Researcher: We start from an antibody Fv against a GNAT family acetyltransferase from a Lachnospiraceae bacterium. Residues are numbered sequentially along each chain, with H: for heavy and L: for light.
Target sequence: MIQTDMLHRPNLNYIKKERFTGSLNGLRYAIYKEVRDEEHTVLMACSYPEPFCFEKTPEEQKKYKEFEFSEEGLNEAINWLGSEE
Starting design, VH then VL: VH: DVQLQESGPSLVKPSQTLSLTCSVTGDSISNGFSSWIRKFPGNRLEYMGFVFKGGFTYYNPSLKSRISITRDTSKNQYYLDLNSVTTEDTATYYCANGGLAYWGQGTLVTVSA VL: DIVLTQSPATLSVTPGNSVSLSCRASQSVDNELHWYQQKSHESPRLLIKYATESISGIPSRFSGSGSGTDFTLSINSVETEDFGMYFCQQDDSAHPTFGGGTKLEIK

Predicted complex (target, then binder):
């Protein structure tokens, strides 16, 4: 099984610092770090419609899901985004 | 033993679309980030982008409006389309998977009138 | 984009001697720096990941060091099969970038 995760894909080290964004056939997505407290950090995934950027899109149009801040959580977040219509 | 093989035309005229196929054997691409990279004359490498399940894509901003990467998991293949090519797109094109752990042998594509 | 500058561009060496190849990043990439070998007419091959981590199946004469902006690939006692191109690649940004390469050739 192709399962190496060392080299390019959405990268947790980048996501620690910046929101990773892109397109899903007719939607946009964002993946980012959210710190809940000193010892609890989660990975947030959000899908939202065109045409506005994340900041200007009304909150009621955004769909969020929380994942573990780990490589496994990132894989789950990407899979969840890939299942959106 | 994962193996990747690029295929497609070796010569494309300016303004046309460059279309390549990556065929993968030895493992499924279903859960992989399926990437394209190119090497220009002079050995400069450029990451082009990936496709993942669900149509999840990332494209290098330098190519954004010209590039499309798609896949067909039933054939264990993925594809590069690069529109409106110029002679500056002459390069050896590689497909890669498993986070750039597995690479094909590369295929030279020349863009010439 | 994060620019990776490799030096020297060409390194001539007699088999049996040791060499070091340099890669310098335009900004810190922490340890997100990887090394590849590409011989003529072959696919790139991963040698070292995360600046210093060995890869199963790669000869122990290959080792990596450095962090942040300055990285080194070392080849102890170069063998004839080691001649070819060597690239560094960073993965600390939205997409990877690669160095311009160092050609290792027989003296």
């Amino acid at each position: 099984m192709i399962q190496t995760d060392m080299l390019h894909r959405p990268n947790l080290n980048y996501i620690k610092k910046e929101r990773f964004t892109g397109s899903l056939n007719g939607l946009r997505y964002a993946i980012y770090k959210e710190v809940r407290d000193e010892e609890h950090t989660v990975l947030m995934a959000c899908s939202y419609p065109e045409p506005f950027c994340f900041e200007k899109t009304p909150e009621e149009q955004k769909k969020y899901k929380e994942f573990e801040f780990s490589e496994e959580g990132l894989n789950e977040a990407i899979n969840w985004l890939g299942s959106e219509e | 033993d994962v193996q990747l093989q690029e295929s497609g035309p070796s010569l494309v005229k300016p303004s046309q679309t460059l279309s390549l196929t990556c065929s993968v054997t030895g493992d499924s691409i279903s859960n992989g980030f399926s990437s394209w990279i190119r090497k220009f004359p002079g050995n400069r490498l450029e990451y082009m982008g990936f496709v993942f399940k669900g149509g999840f894509t990332y494209y290098n901003p330098s190519l954004k409006s010209r590039i499309s990467i798609t896949r067909d998991t039933s054939k264990n293949q993925y594809y590069l389309d690069l529109n409106s090519v110029t002679t500056e797109d002459t390069a050896t094109y590689y497909c890669a998977n498993g986070g750039l752990a597995y690479w094909g042998q590369g295929t030279l594509v020349t863009v010439s009138a | 984009d994060i620019v990776l500058t490799q030096s020297p561009a060409t390194l001539s060496v007699t088999p049996g001697n040791s060499v070091s190849l340099s890669c310098r990043a335009s900004q810190s990439v922490d340890n997100e720096l990887h090394w590849y070998q590409q011989k003529s007419h072959e696919s790139p091959r991963l040698l070292i990941k995360y600046a210093t981590e060995s890869i199963s199946g790669i000869p122990s004469r290959f080792s990596g060091s450095g962090s942040g902006t300055d990285f080194t690939l070392s080849i102890n006692s170069v063998e004839t099969e080691d001649f070819g191109m060597y690239f560094c690649q960073q993965d600390d940004s939205a997409h990877p970038t690669f160095g311009g390469g160092t050609k290792l050739e027989i003296k």
How does this baseline sit?

Modeller: The heavy chain covers a largely greasy patch. H:Phe56 in CDR-H2 is its center, packing against the target's Pro10, Leu24, Tyr29, Ile31, Ile78 and Leu81, while H:Phe33 in CDR-H1 rests on Arg9, Pro10 and Ile78. The light chain takes a more polar edge: L:Asp91 and L:Asp92 in CDR-L3 hydrogen-bond to His8 and Asn13. All of this, poses and effects alike, is a structure prediction model's output; nobody has measured binding.

Researcher: The first step pairs glutamate in place of H:Phe33 with histidine in place of H:Phe56, the two rings you just described. I'm tempted to drop the pair from the panel. Would that mean missing a better binder?

Modeller: No, drop it; predicted binding declines, and the baseline stays. Neither new side chain is placed with confidence. Both edits put polar groups where greasy rings sat in mostly greasy surroundings, which probably hurts, but the pair can't say which edit matters more.

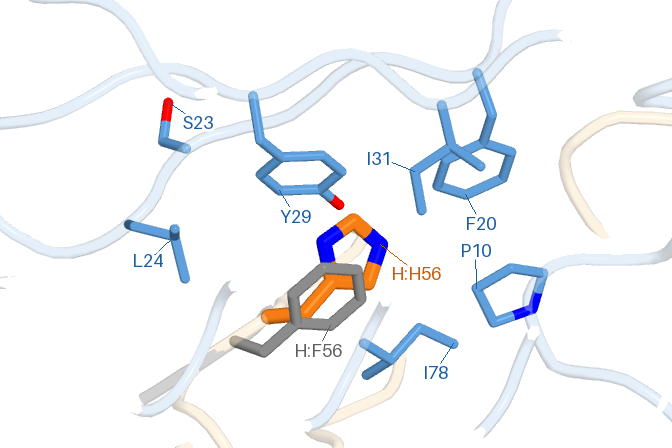
Histidine in place of H:Phe56 (old side chain gray, new one orange) near the target's Pro10, Leu24, Tyr29 and Ile78 (blue). Only one of the repeated predictions is pictured each time, with dashes for its possible hydrogen bonds; the text goes by what most predictions agree on, which may be fewer bonds.

Researcher: Next is tyrosine in place of H:Lys53 in CDR-H2. The lysine packs on the target's Asn79 and hydrogen-bonds to it. Does the edit sacrifice binding strength?

Modeller: Yes, some strength is sacrificed, by the model's reckoning, so lysine stays. The tyrosine finds no settled position. Losing lysine's charged, flexible chain beside polar Asn79 is a plausible reason.

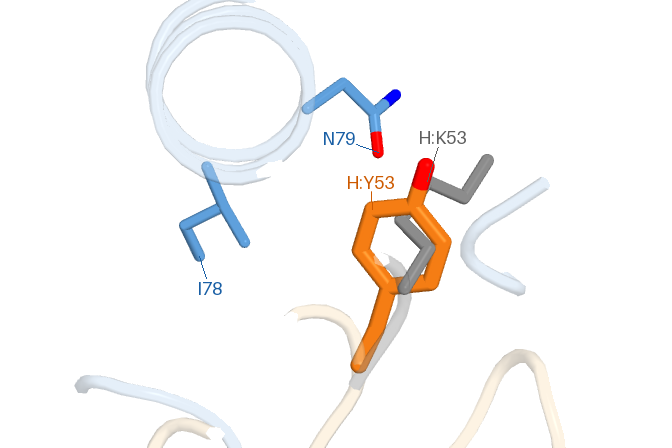
Tyrosine in place of H:Lys53, near the target's Ile78 and Asn79.

Researcher: This step has two light-chain edits: asparagine in place of L:Glu32 in CDR-L1, which only grazes the target's Asn11, and glycine in place of L:Ala94 in CDR-L3, which packs on Tyr14. Do they affect how the binder binds the target?

Modeller: They seem to: binding is predicted to weaken, and the baseline is unchanged. Neither replacement is confidently posed. Glycine has no side chain to offer Tyr14, which may contribute, but the two effects can't be separated.

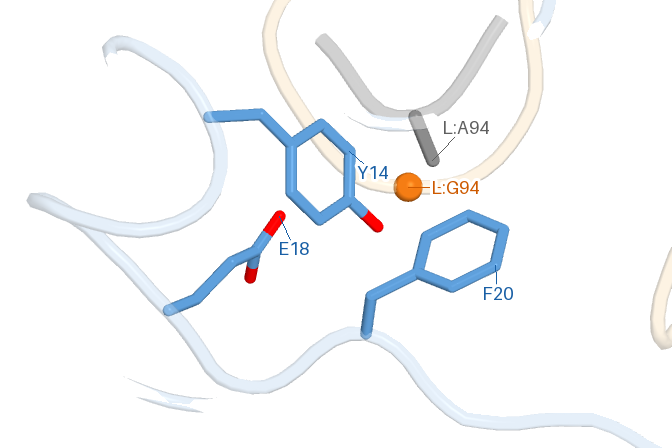
Glycine in place of L:Ala94, near the target's Tyr14, Glu18 and Phe20.

Researcher: Now valine in place of H:Gly98 in CDR-H3, where the glycine makes slight contact with the target's Ile2. True or false: this edit would cost the binder some of its binding to the target?

Modeller: False; binding is expected to be about the same. With no gain, glycine remains in the baseline. The valine makes no steady contact itself. Nearby, H:Asp27 loses its packing on Met1 and its hydrogen bond to Ile2's backbone, and H:Asn97 leaves Ile2, while L:Ala94 gains packing on Phe20. Those shifts don't clearly explain an even result.

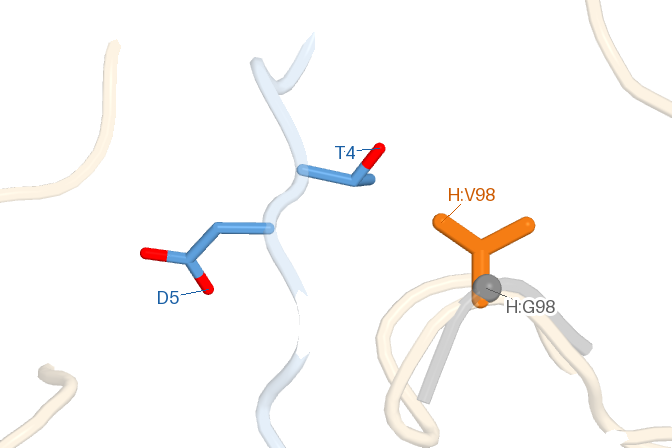
Valine in place of H:Gly98, near the target's Thr4 and Asp5.

Researcher: Back to L:Ala94 and its packing on the target's Tyr14, this time with leucine in its place and nothing else changed. Is the effect on affinity positive, negative, or null?

Modeller: Negative, as predicted; alanine stays. Leucine is greasy enough for an aromatic neighbor, yet the model can't place it confidently. Its extra bulk may be poorly accommodated here.

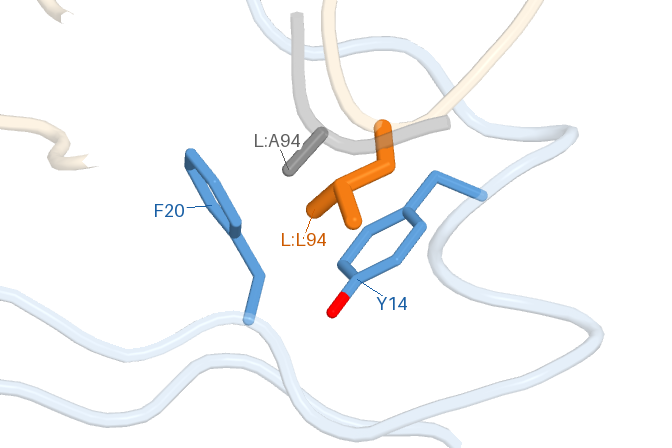
Leucine in place of L:Ala94, near the target's Tyr14 and Phe20.

Researcher: The next step joins valine in place of H:Phe33, which packs on the target's Arg9, Pro10 and Ile78, with proline in place of L:Tyr50 in CDR-L2, which has no steady contact. If I leave this pair out, do I miss a better binder?

Modeller: No, leave it out; the modelled binding is worse. Neither new residue has a trustworthy pose. Valine is still greasy but covers less surface than phenylalanine, a likely handicap, though the proline could share the blame.

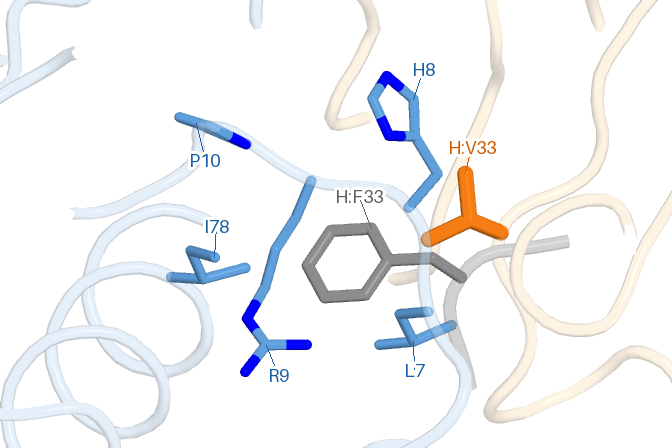
Valine in place of H:Phe33, near the target's Leu7, His8, Arg9, Pro10 and Ile78.

Researcher: Here leucine in place of L:Ala94 returns, together with glycine in place of L:His34 in CDR-L1. The histidine touches the target's Leu7 only lightly; the alanine packs on Tyr14. Does the pair sacrifice strength?

Modeller: Yes, predicted strength drops, and the baseline holds. Both positions are left without a confident pose. The leucine edit already looks unfavorable alone, so this result doesn't reveal what the glycine adds.

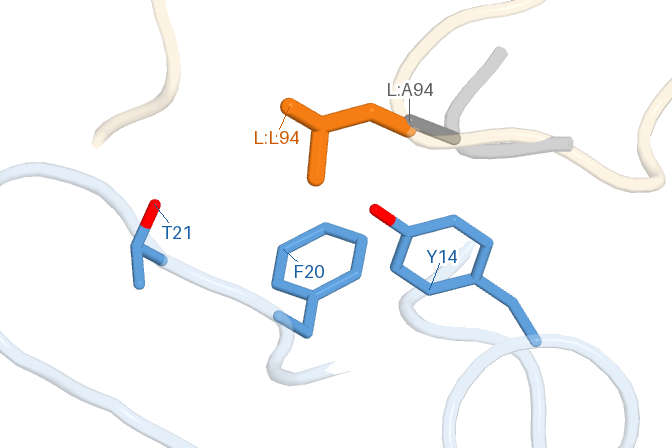
Leucine in place of L:Ala94, near the target's Tyr14, Phe20 and Thr21.

Researcher: Now arginine in place of L:Tyr50, a CDR-L2 residue without steady contact in the baseline. Does it affect how the binder binds?

Modeller: It seems to: binding is predicted to weaken, so tyrosine stays. The arginine isn't confidently placed, and since the tyrosine had no steady contact to lose, the contacts don't explain the decline.

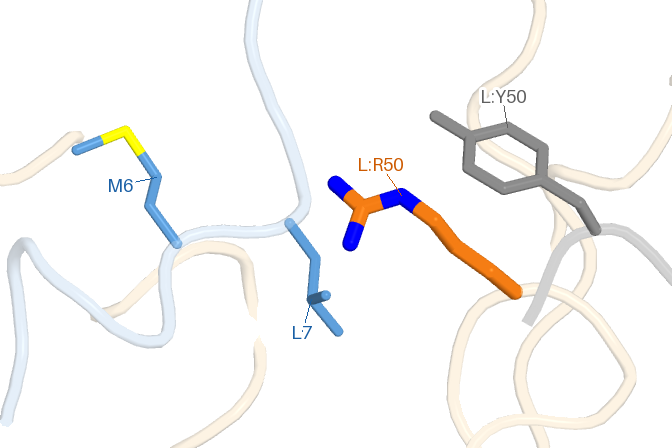
Arginine in place of L:Tyr50, near the target's Met6 and Leu7.

Researcher: We return to H:Phe56, in the middle of the greasy patch formed by the target's Pro10, Leu24, Tyr29, Ile31, Ile78 and Leu81. True or false: leucine in its place would cost some binding?

Modeller: False; binding is predicted to gain by a large margin, and H:Leu56 joins the baseline. The leucine touches fewer residues, keeping Leu24, Tyr29 and Leu81. Around it, H:Gly54's backbone now hydrogen-bonds to Asn25 and to Gly82's backbone, and H:Tyr102 packs on Ile2. A smaller greasy side chain may let the neighboring loop settle closer.

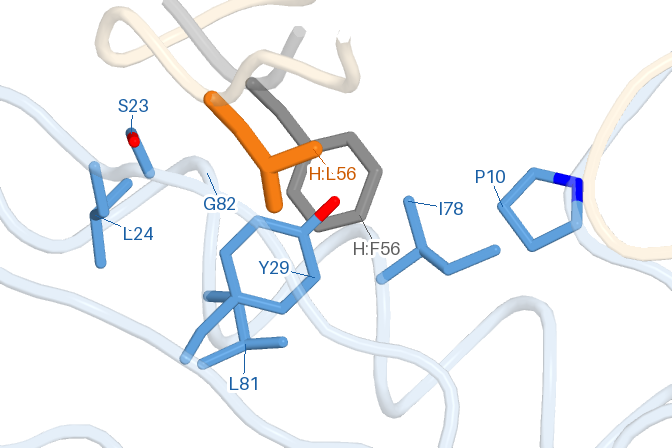
Leucine in place of H:Phe56, near the target's Leu24, Tyr29, Ile78 and Leu81.

Researcher: On that new baseline, H:Phe33 packs on the target's Met6, Arg9, Pro10 and Ile78, and L:Ala94 on Tyr14. The step puts tryptophan in place of the first and aspartate in place of the second. Positive, negative, or null for affinity?

Modeller: Negative, in the prediction; neither edit is carried forward. The tryptophan trades Met6 for His8, and the aspartate touches both Tyr14 and Phe20. However, H:Phe50 loses Pro10, H:Lys53 loses its packing on Asn79, and H:Gly54 loses its bond to Gly82. Tryptophan's larger ring may disturb these neighbors, but the aspartate was changed too.

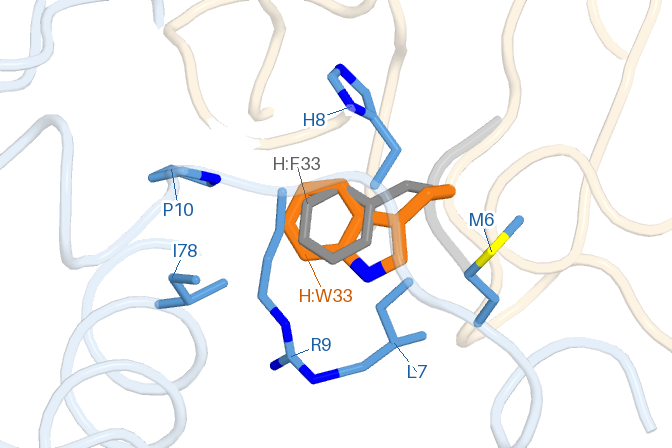
Tryptophan in place of H:Phe33, near the target's Met6, His8, Arg9, Pro10 and Ile78.

Researcher: Asparagine in place of H:Gly98 comes next. In the current baseline, the glycine's backbone hydrogen-bonds to the backbone of the target's Leu7. Should this edit stay on the panel?

Modeller: No; predicted binding declines and glycine stays. The asparagine packs on Met6, but the bond to Leu7 is gone. H:Val2, H:Asp27 and H:Asn97 also lose contacts with Ile2. Adding a side chain where glycine had none may push this stretch out of place.

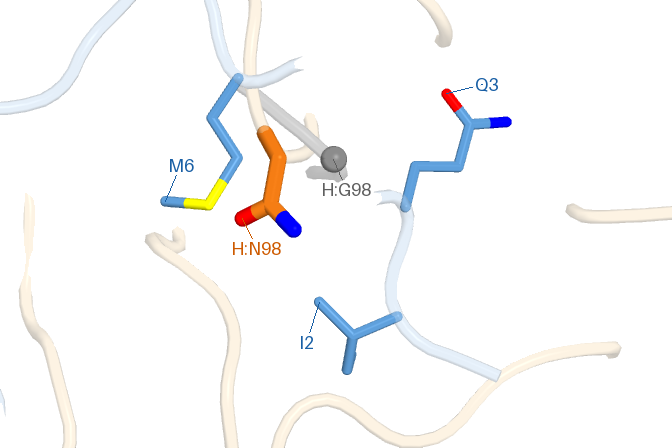
Asparagine in place of H:Gly98, near the target's Ile2, Gln3 and Met6.

Researcher: Next, histidine in place of H:Tyr58 in CDR-H2, which packs on the target's Phe20, plus aspartate in place of L:Ala94, which packs on Tyr14. Does this pair sacrifice binding strength?

Modeller: No, the model has strength improving, and both edits enter the baseline. The histidine stays on Phe20 and adds a hydrogen bond to Thr21's backbone; the aspartate still packs on Tyr14. H:Phe50 also reaches Phe20, and H:Phe52 reaches Asn79. The added polar contact is a reasonable explanation, but the gain belongs to the pair.

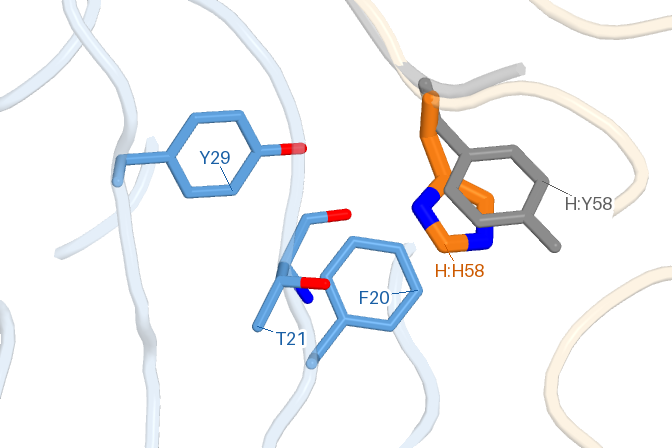
Histidine in place of H:Tyr58, near the target's Phe20, Thr21 and Tyr29.

Researcher: With those two in place, asparagine in place of H:Gly98 comes up again, against the same backbone bond to the target's Leu7. Does it affect binding now?

Modeller: It seems to: binding is again predicted to weaken, and glycine is kept. The asparagine only skims Asp5, Met6 and Leu7. The Leu7 bond disappears, as do the contacts of H:Val2 and H:Asp27 with Ile2. An unwelcome side chain remains the likely reason.

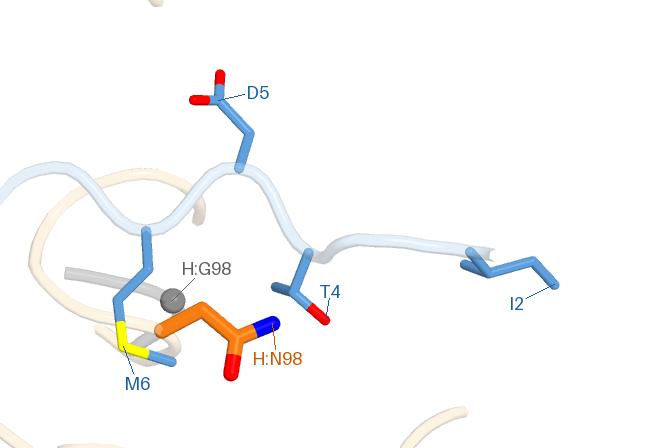
Asparagine in place of H:Gly98, near the target's Ile2, Thr4, Asp5 and Met6.

Researcher: This step combines arginine in place of H:Ser28 in CDR-H1, which brushes the target's Ile2, with asparagine in place of L:Asp91. That aspartate bonds to His8, forms a salt bridge with Arg9, and uses its backbone to bond to Asn11. True or false: the pair would cost some binding?

Modeller: False; binding is predicted to be retained, at about the same level, and the baseline doesn't change. The arginine still only brushes Ile2. The uncharged asparagine gives up the salt bridge but keeps His8 and Asn11 and gains a bond to Leu7's backbone, which may roughly balance the loss.

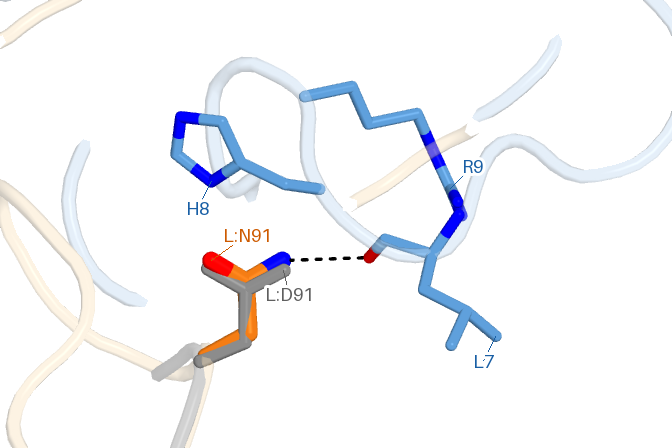
Asparagine in place of L:Asp91, near the target's Leu7, His8 and Arg9.

Researcher: Now asparagine in place of H:Gly54, whose backbone bonds to the target's Asn25 and Gly82, together with tyrosine in place of L:Glu32, which barely meets Asn11. What is the effect on affinity: positive, negative, or null?

Modeller: Positive, as predicted, and both edits join the baseline. The asparagine's side chain bonds to Ile78's backbone and packs on Gly82, while the tyrosine packs on Asn11 and Asn13. H:Asn31 gains Ile2, H:Tyr47 bonds to His8, and H:Thr57 bonds to Ser23's backbone. Some contacts with Ile78 and Asn79 are lost. The broader tyrosine surface may help, but the edits aren't separated.

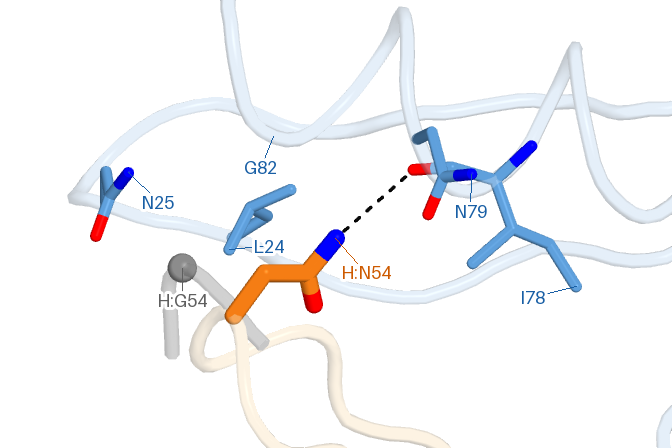
Asparagine in place of H:Gly54, near the target's Asn25, Ile78, Asn79 and Gly82.

Researcher: The next pair is glutamine in place of H:His58, which packs on the target's Phe20 and bonds to Thr21's backbone, and asparagine in place of H:Gly98, which bonds to Leu7. Would dropping it lose us a better binder?

Modeller: No, drop it; predicted binding falls by a large margin. The glutamine keeps Phe20 but loses the Thr21 bond. The asparagine just grazes Gln3, Asp5, Met6 and Leu7, and H:Val2 and H:Asp27 lose Ile2. Asparagine at this position is unfavorable on its own in earlier steps, so it probably contributes; glutamine's share is unknown.

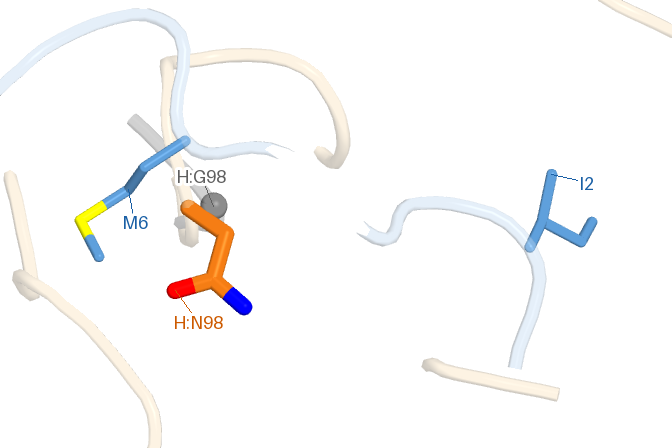
Asparagine in place of H:Gly98, near the target's Ile2 and Met6.

Researcher: So which design finishes as the overall best?

Modeller: The baseline carrying H:Asn54, H:Leu56, H:His58, L:Tyr32 and L:Asp94. It is predicted to bind far better than the starting design.
Final design, VH then VL: VH: DVQLQESGPSLVKPSQTLSLTCSVTGDSISNGFSSWIRKFPGNRLEYMGFVFKNGLTHYNPSLKSRISITRDTSKNQYYLDLNSVTTEDTATYYCANGGLAYWGQGTLVTVSA VL: DIVLTQSPATLSVTPGNSVSLSCRASQSVDNYLHWYQQKSHESPRLLIKYATESISGIPSRFSGSGSGTDFTLSINSVETEDFGMYFCQQDDSDHPTFGGGTKLEIK

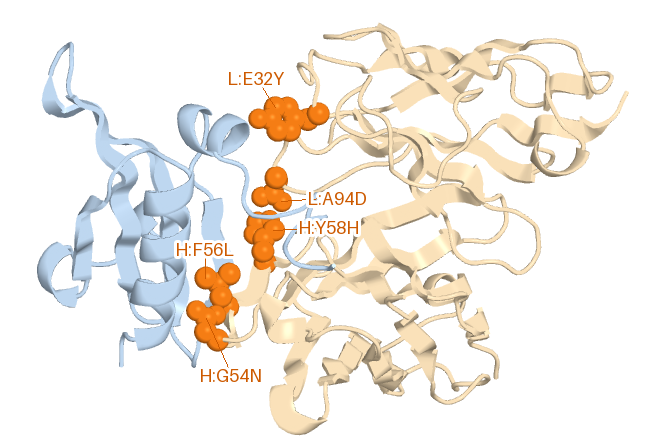
The whole final complex, with the target pale blue, the binder pale orange and the side chains that differ from the start as orange spheres.

Researcher: What does this target want from a binder?

Modeller: The predictions favor a compact, greasy side chain at H:56, against Leu24, Tyr29 and Leu81. Leucine is the clearest single gain; histidine appears only in a losing pair. At H:33, keep phenylalanine on Met6, Arg9 and Pro10: glutamate, valine and tryptophan all do worse, though always alongside another edit.

At H:58, favor a side chain that packs on Phe20 and bonds to Thr21's backbone, as histidine does. At H:54, asparagine can reach Ile78's backbone, and at L:32 tyrosine can cover Asn11 and Asn13. Each of these three comes from a winning pair, so its own share is uncertain.

Keep H:98 as glycine, beside Leu7. Asparagine loses there alone, twice; valine is merely neutral. Keep lysine at H:53 and avoid arginine at L:50. At L:94, avoid leucine; glycine is doubtful, and aspartate appears in both a losing and a winning pair. L:91 tolerates aspartate or asparagine beside His8, at least when H:28 changes too.